Engineer: A phenylalanine on a helix near the target's N terminus sits against a cluster of nanobody side chains. The target is a DUF7344 domain-containing protein from Haladaptatus, possibly just one domain of it.

The target sequence: MLLDDKFSVLASSERRQLLHALTEDSAPDTVAVSPTTVATNGGDREHAITLHHVHLPRLEDHGLITWDQKTDTVTKGPQFAEIEPLLTDLTEKYSTQFNTEPPD

The starting nanobody: QVQLQESGGGLVQAGGSLRLSCVASGRDFNKMLTVWFRQAPGKERKFVAAITGRLLWYAESVKGRFTISRDNAKNTVHLQMNSLKPEDTAVYYCHSNYFFYGKEYWGKGTQVTVSS

The predicted pose of the binder on its target:
């Protein structure tokens, strides 16, 4: 996976947040992505549609996730190791510098 | 609210140099991941360079020719482009985000045209 593909994937907040959730040590290996879970987390119908029709397919096409559409859950894909070092570097940078103030 | 504005594009002969600038308002670049992308006509947007804190990344095609930097006093990210080639012709976009926070910001782009 080229560096260009990695930064293109990370240009969307939804893709960054999902990939970050998969890297957390204390979380289960699966992440729920159902419309109900999206609504519980403050998303709306349009957000859920874009996640399912744009973001999840794009991540799966790169092999970064495995999406089980029957259970509407996501796990690490077979190519996840290709992006994990960049996620780790950025996570350490942002964890120490940016946890204290949300954007508007 | 963050707003981004690019400048410094133009027409230059091959071998020449340009310096792009991206100015942010609303929040400081020193707390953001800032990425330059470029898009040639009919092509997908491609990564060029990125900066956050002291971490820097470059696309292989621009290593040694382009330098990304940040001027915190002016809240500006620069892309110094040297040894320009016709292949560098594109609209260059500034993109910035708080990585794990739920927003990203895009500038409108600045045209760079490199003639033979």
């Amino acid at each position: 996976m080229l560096l260009d593909d990695k930064f293109s994937v990370l240009a969307s907040s939804e893709r960054r947040q999902l990939l970050h959730a998969l890297t957390e040590d204390s979380a289960p290996d699966t992440v729920a992505v159902s419309p109900t879970t999206v609504a519980t987390n403050g998303g709306d119908r349009e957000h859920a549609i874009t996640l399912h029709h744009v973001h999840l397919p794009r991540l799966e096409d790169h092999g970064l996730i495995t999406w089980d559409q029957k259970t509407d859950t996501v796990t690490k894909g077979p190519q996840f190791a290709e992006i994990e070092p960049l996620l780790t570097d950025l996570t350490e940078k942002y964890s120490t510098q940016f946890n204290t103030e949300p954007p508007d | 609210q963050v707003q981004l504005q690019e400048s410094g594009g133009g027409l230059v002969q091959a071998g020449g140099s340009l310096r792009l600038s991206c100015v942010a308002s609303g929040r400081d670049f020193n707390k953001m991941l800032t990425v330059w992308f470029r898009q040639a006509p009919g092509k997908e947007r491609k990564f060029v360079a990125a900066i956050t804190g002291r971490l820097l990344w470059y696309a292989e095609s621009v290593k040694g020719r382009f330098t990304i930097s940040r001027d915190n006093a002016k809240n500006t990210v620069h892309l110094q482009m040297n040894s320009l080639k016709p292949e560098d012709t594109a609209v260059y976009y500034c993109h910035s985000n708080y990585f794990f926070y739920g927003k990203e910001y895009w500038g409108k782009g600045t045209q760079v045209t490199v003639s033979s």

How do they meet?

Analyst: That phenylalanine is target F7. The nanobody's framework, CDR1 and CDR2 surround it, while CDR3 reaches target R16, H20, L90 and Y94. Numbering is sequential along each chain, with no antibody scheme. All structures and outcomes here are computed, and none is confirmed by experiment. Each mutant is compared with the template, the best design so far.

Engineer: Binder E104, in CDR3, forms a salt bridge with target R16 and hydrogen bonds to S13, close to the like-charged E14. What does E104N do?

Analyst: Predicted affinity is lower, and the mutant has no reliable placement. Asparagine can hydrogen-bond but is neutral, so the pairing with R16 probably outweighs any repulsion from E14.

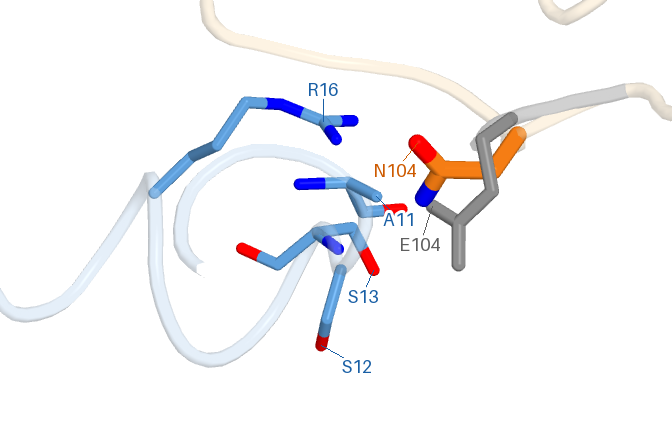
E104N is overlaid on the template's pose near target S12, S13 and R16, with the old side chain gray, the new one orange and target residues blue. The close-ups each come from a single predicted structure, whose polar contacts are dashed; the text counts only contacts that most of the models share.

Engineer: And K31W/Y98V/Y101I? Binder K31 touches target F98 and pairs with E101, while the tyrosines lie against the target's P102–P103 stretch.

Analyst: It underperforms badly in silico, with no dependable pose. Losing a salt bridge and two rings along the target's tail could explain that, but the effects can't be separated.

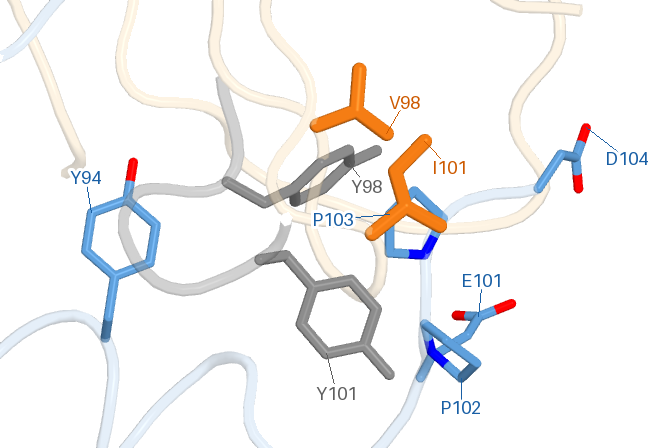
Y101I and Y98V are overlaid near target Y94, E101, P102 and P103.

Engineer: Binder K103 only grazes target R16 and D104. What about K103R?

Analyst: Predicted affinity is about the same, so the template stays. The arginine gains a salt bridge and a backbone hydrogen bond with target E101, but binder L33 loses target Y94. The changes may cancel.

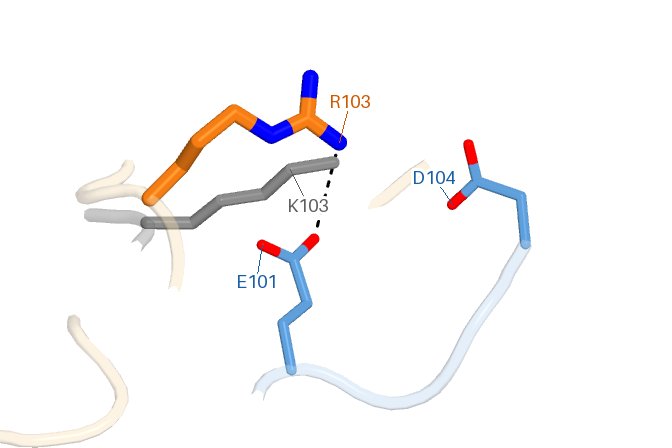
K103R is shown with target E101 and D104.

Engineer: L33T/W57Y/E104I changes binder L33, which contacts target F7, L90 and Y94, and W57, which covers target L3, F7 and L86, along with the glutamate. How does it fare?

Analyst: The modelled interaction gets much weaker, and the pose is uncertain. Isoleucine can't pair with target R16, a likely cost, and threonine brings polarity to a hydrophobic patch.

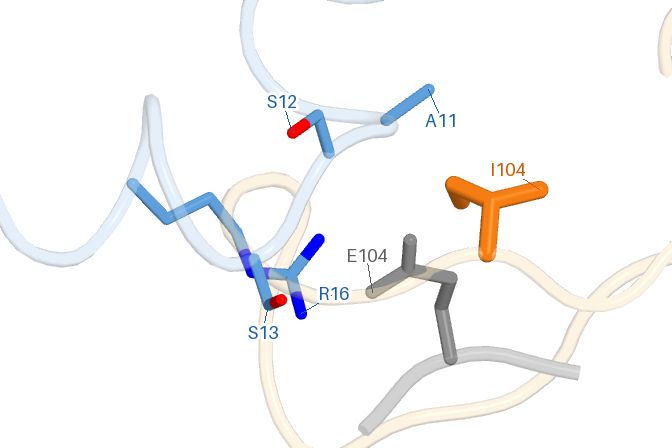
E104I is overlaid near target A11, S12, S13 and R16.

Engineer: What about L33I/Y101T/E104K, at that same leucine and glutamate, plus the tyrosine on the target's prolines?

Analyst: Predicted affinity is far lower, again without a trustworthy pose. Lysine would put a positive charge beside target R16, a plausible problem, though the other substitutions may contribute.

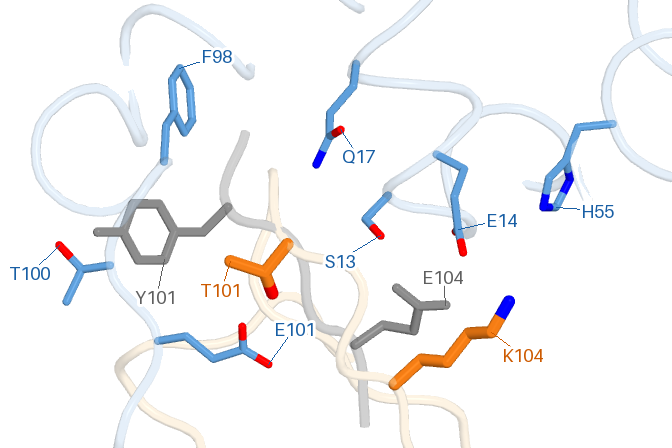
E104K and Y101T are shown with target S13, E14, Q17, F98 and E101.

Engineer: Then L33R/Y58F/Y98H? Besides the leucine on target F7, it changes Y58, which brushes target L3, and Y98, which rests on P103.

Analyst: This mutant underperforms by a wide margin in silico and has no convincing placement. I suspect a charged arginine is poorly accommodated between target F7 and L90, but it isn't tested alone.

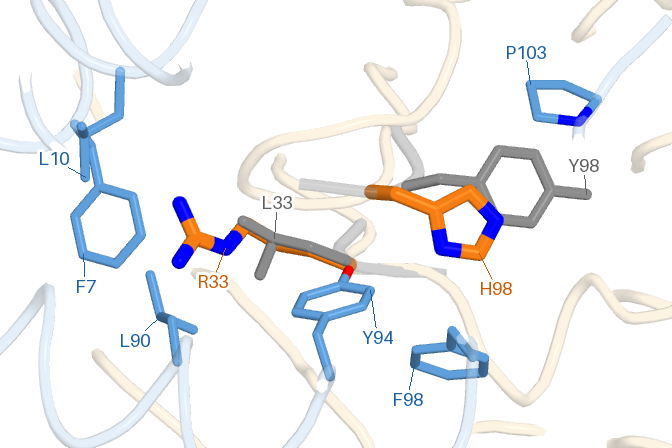
L33R and Y98H are overlaid near target F7, L90, Y94 and P103.

Engineer: Binder M32 hardly reaches target Y94, W57 covers the patch around F7, and F99 nestles among L10, R16, L87, L90 and Y94. What happens with M32D/W57R/F99E?

Analyst: The modelled interaction gets far weaker, leaving no credible pose. Charges replace two aromatics on largely nonpolar surfaces, and burying them is probably expensive.

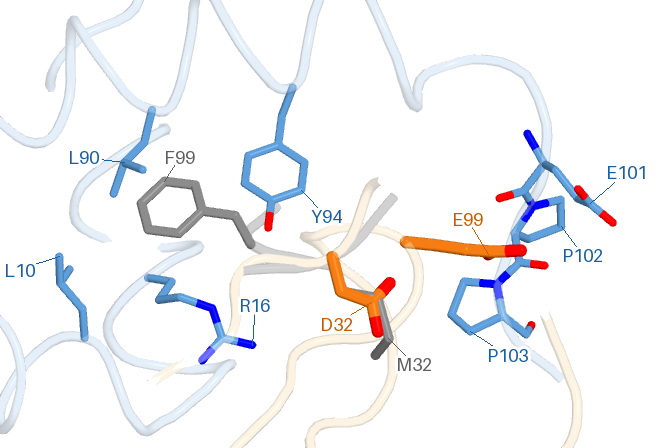
F99E and M32D are overlaid near target L10, R16, L90 and Y94.

Engineer: Binder G102, in CDR3, makes only glancing contact with target S13 and Q17. What does G102P do?

Analyst: Predicted affinity is higher, and this becomes the template. The proline itself still hardly touches the target. Elsewhere, binder F99 gains target H20 and T91 and F37 gains S8, while L33 and N97 lose their backbone hydrogen bonds to Y94. Proline restricts the backbone, so it may hold CDR3 in a useful shape.

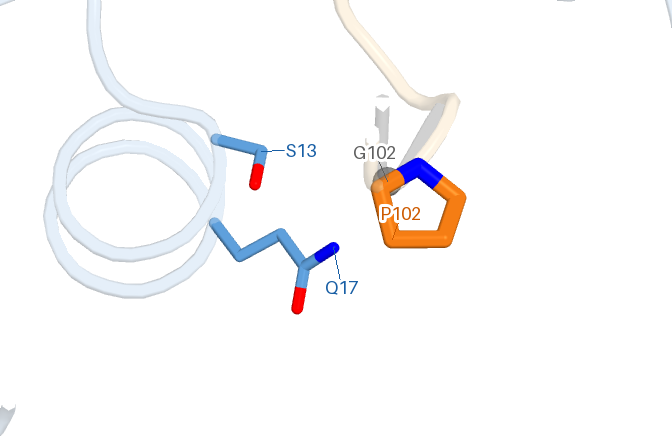
G102P is shown with target S13 and Q17.

Engineer: In that template, N97 lies against target R16, Y98 skims R16 and F98, and F100 contacts H20, T91, N99 and T100. How about N97F/Y98G/F100G?

Analyst: It underperforms heavily in silico. Binder F97 still meets target R16, but the glycines touch almost nothing, and binder F99 and Y101 lose their backbone hydrogen bonds to R16. Two glycines probably both remove packing and loosen the loop.

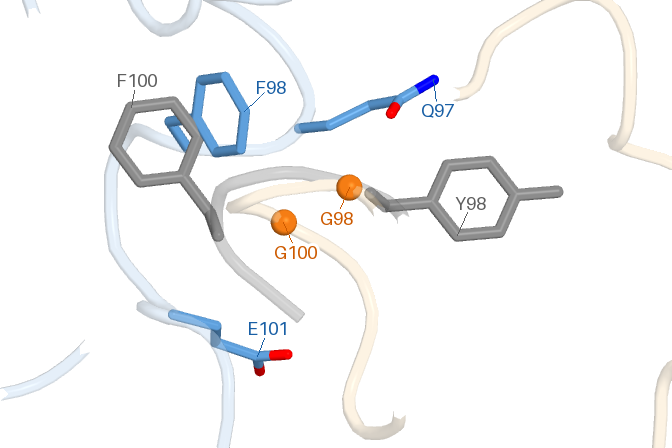
F100G and Y98G are shown with target Q97, F98 and E101, the old binder overlaid on the new pose.

Engineer: Binder H95 sits on target A11. What about H95N?

Analyst: The modelled interaction gets weaker. Asparagine scarcely reaches A11, which suggests that the larger ring fills the space over this small residue better.

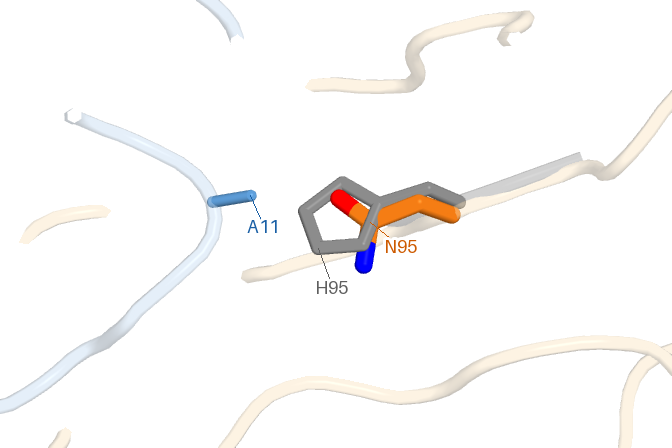
H95N is shown with target A11.

Engineer: And Y58F/H95F/P102G, changing that histidine and the two residues that skim target L3 and S13?

Analyst: Predicted affinity is much lower. Binder F95 keeps target A11, F58 stays peripheral, and G102 makes a backbone hydrogen bond to R16. However, binder N97 loses target R16, F37 loses S8 and F99 loses H20. Those last two contacts arrive with the proline, so removing it probably explains part of the drop.

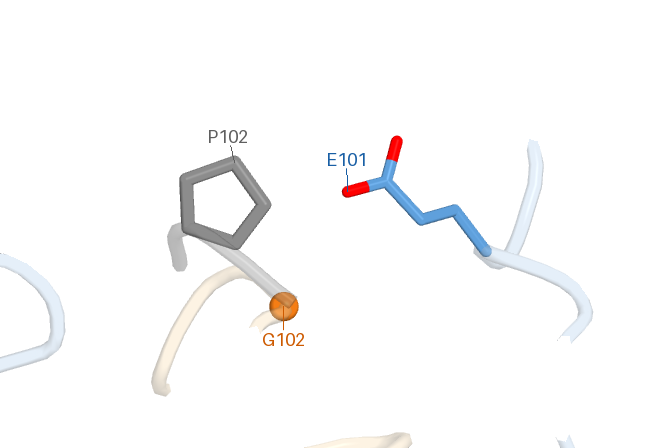
P102G is shown with target E101, the old binder overlaid on the new pose.

Engineer: Binder A50, in CDR2, lies directly against target F7. What does A50I do?

Analyst: It underperforms in silico. The pose shifts, isoleucine only grazes F7, and binder L33 and F37 lose that ring, despite new backbone hydrogen bonds to target Y94 and Q97. Alanine's small size seems to leave the room F7 needs.

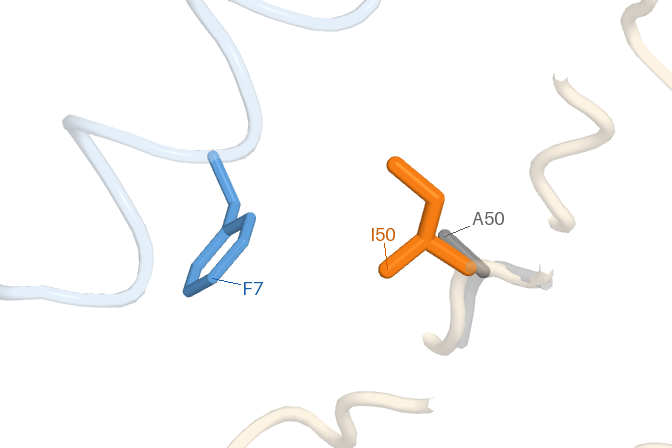
A50I is shown with target F7, the old binder overlaid on the new pose.

Engineer: L33V/A50E/Y58H alters the leucine on target F7 and L90, the alanine on F7, and the tyrosine near L3. What is the result?

Analyst: Predicted affinity is far lower, with no reliable pose. Glutamate would add both bulk and charge beside F7, and valine has less reach, so the pocket may suffer from both sides.

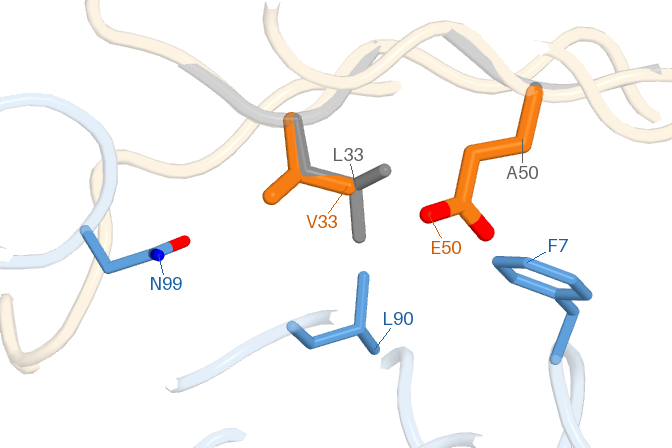
A50E and L33V are overlaid near target F7, L90 and N99.

Engineer: What about L33I/L55Y/N97T? Those binder residues touch target F7 and L90, D89, and R16, respectively.

Analyst: The modelled interaction gets weaker. Binder T97 adds a hydrogen bond to target R16 and Y55 keeps D89, but I33 holds only L90. Branching closer to the backbone may cost it F7, although no mutant isolates that.

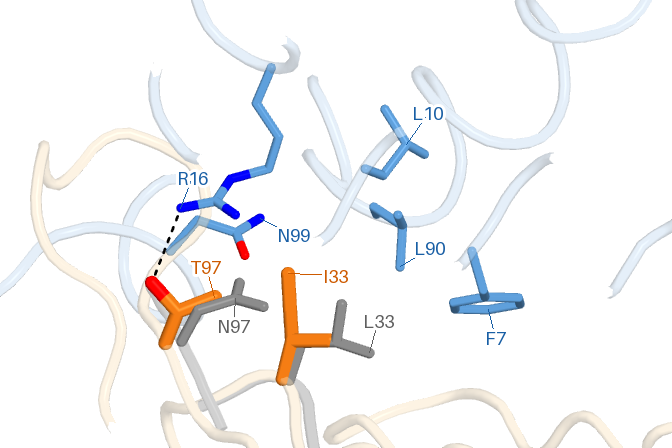
L33I and N97T are shown with target F7, L10, R16 and L90.

Engineer: F100Y adds a hydroxyl to the binder ring on target H20, T91, N99 and T100. How does it compare?

Analyst: It underperforms sharply in silico. The tyrosine hydrogen-bonds to the backbone of target T91 and contacts S95 and N99, but the pose shifts, and binder L33 and F37 come off F7. Satisfying the hydroxyl may pull the nanobody away from more valuable packing.

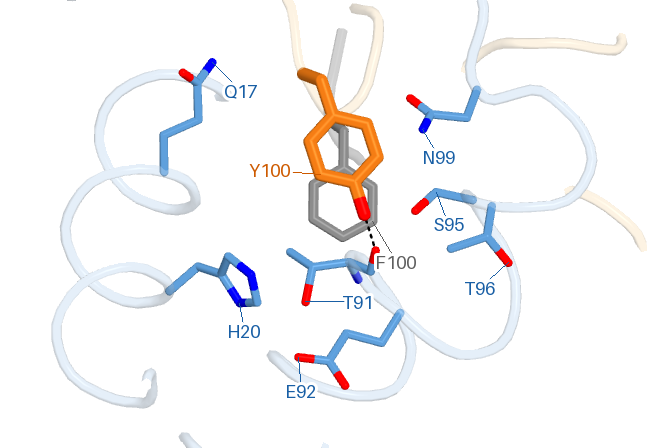
F100Y is shown with target H20, T91, S95 and N99.

Engineer: And T52F/F100L/E104D? Binder T52 just brushes target L90 and F98, F100 sits by H20 and T91, and E104 pairs with R16.

Analyst: Predicted affinity is higher, and all three substitutions enter the template. Binder F52 lies against target L90 and K93. L100 contacts H20 and Y94, with a backbone hydrogen bond to Q17. D104 keeps the R16 salt bridge and adds a hydrogen bond to the S13 side chain. Extra hydrophobic cover with the charge preserved is a plausible reason, but the credit can't be divided.

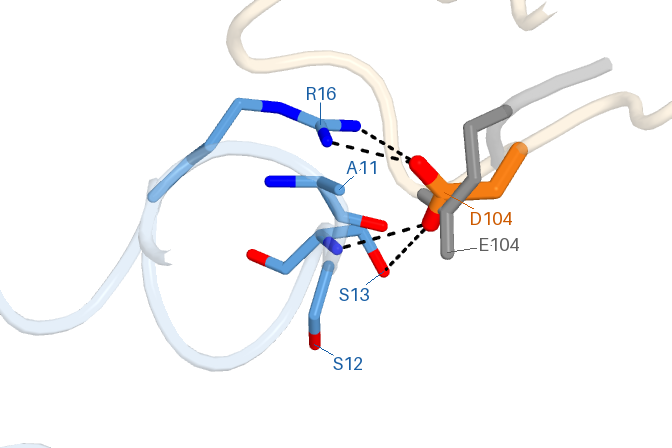
E104D is shown with target A11, S12, S13 and R16.

Engineer: Binder K31 now contacts target Q97 and F98, W57 covers L3, F7, L86 and L90, and N97 touches R16. What does K31N/W57Y/N97F do?

Analyst: The modelled interaction gets weaker. Binder N31 loses both partners and only skims target Y94, Y57 keeps everything except L90, and F97 stays on R16. Binder K103 also loses a backbone hydrogen bond to R16. These losses may add up, with no single cause clear.

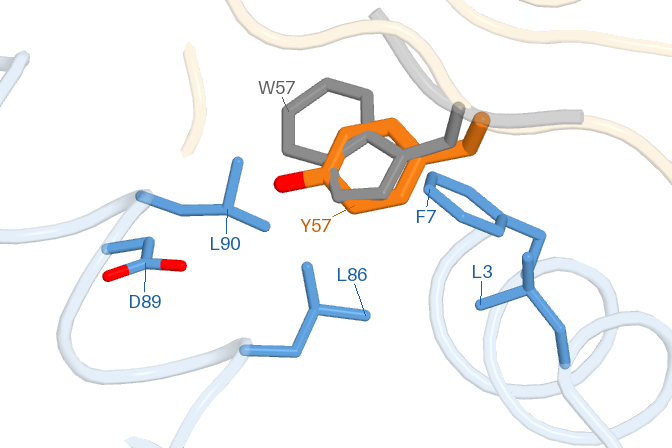
W57Y is shown with target L3, F7, L86 and L90.

Engineer: How about G53L/W57Y/F99I? Binder G53 barely reaches target K93, W57 covers the same patch, and F99 contacts R16, L87, L90, T91 and Y94.

Analyst: It outperforms the template in silico and replaces it. Binder L53 spans target K93, Q97 and F98, while F52 gains Y94 and L55 gains K93. I99 gives up L87 but keeps L90, T91, Y94 and the backbone hydrogen bond to R16. Y57 again lacks L90, so it is tolerated in this combination without being shown to help. Broader CDR2 packing is a likely source of the gain.

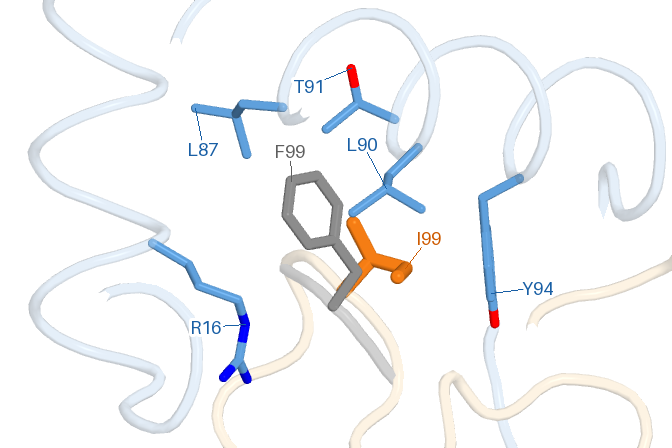
F99I is shown with target R16, L87, L90, T91 and Y94.

Engineer: Where does that leave the design?

Analyst: That mutant is the best overall, carrying T52F/G53L/W57Y/F99I/F100L/G102P/E104D. Its predicted affinity is far higher than the starting nanobody's, and its interface is modelled with confidence.

Its sequence: QVQLQESGGGLVQAGGSLRLSCVASGRDFNKMLTVWFRQAPGKERKFVAAIFLRLLYYAESVKGRFTISRDNAKNTVHLQMNSLKPEDTAVYYCHSNYILYPKDYWGKGTQVTVSS

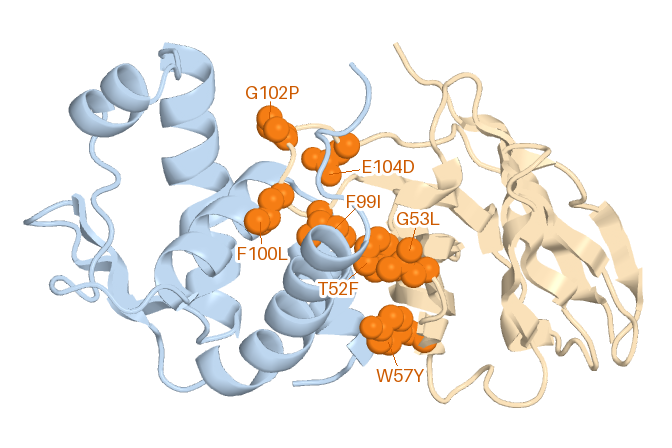
The whole final complex is shown with the target pale blue, the binder pale orange and the side chains that differ from the start as orange spheres.

Engineer: What does this target want from a binder?

Analyst: The predictions favor a snug hydrophobic pocket for target F7, made of binder L33, F37, F47, an aromatic at 57 and a small A50. They also favor an acid at binder 104 facing target R16 and S13, histidine at 95 over A11, and proline at 102, probably to shape CDR3. Along the target helix bearing L90, K93 and Y94, they favor nonpolar side chains at binder 52, 53, 99 and 100, though that evidence comes from combined substitutions.

They disfavor removing the charge at 104, enlarging 50, shortening 95 to asparagine and placing tyrosine at 100. Less directly, they argue against charges on the hydrophobic patches and glycines at the CDR3 tip. In these models, new hydrogen bonds don't make up for losing hold of F7.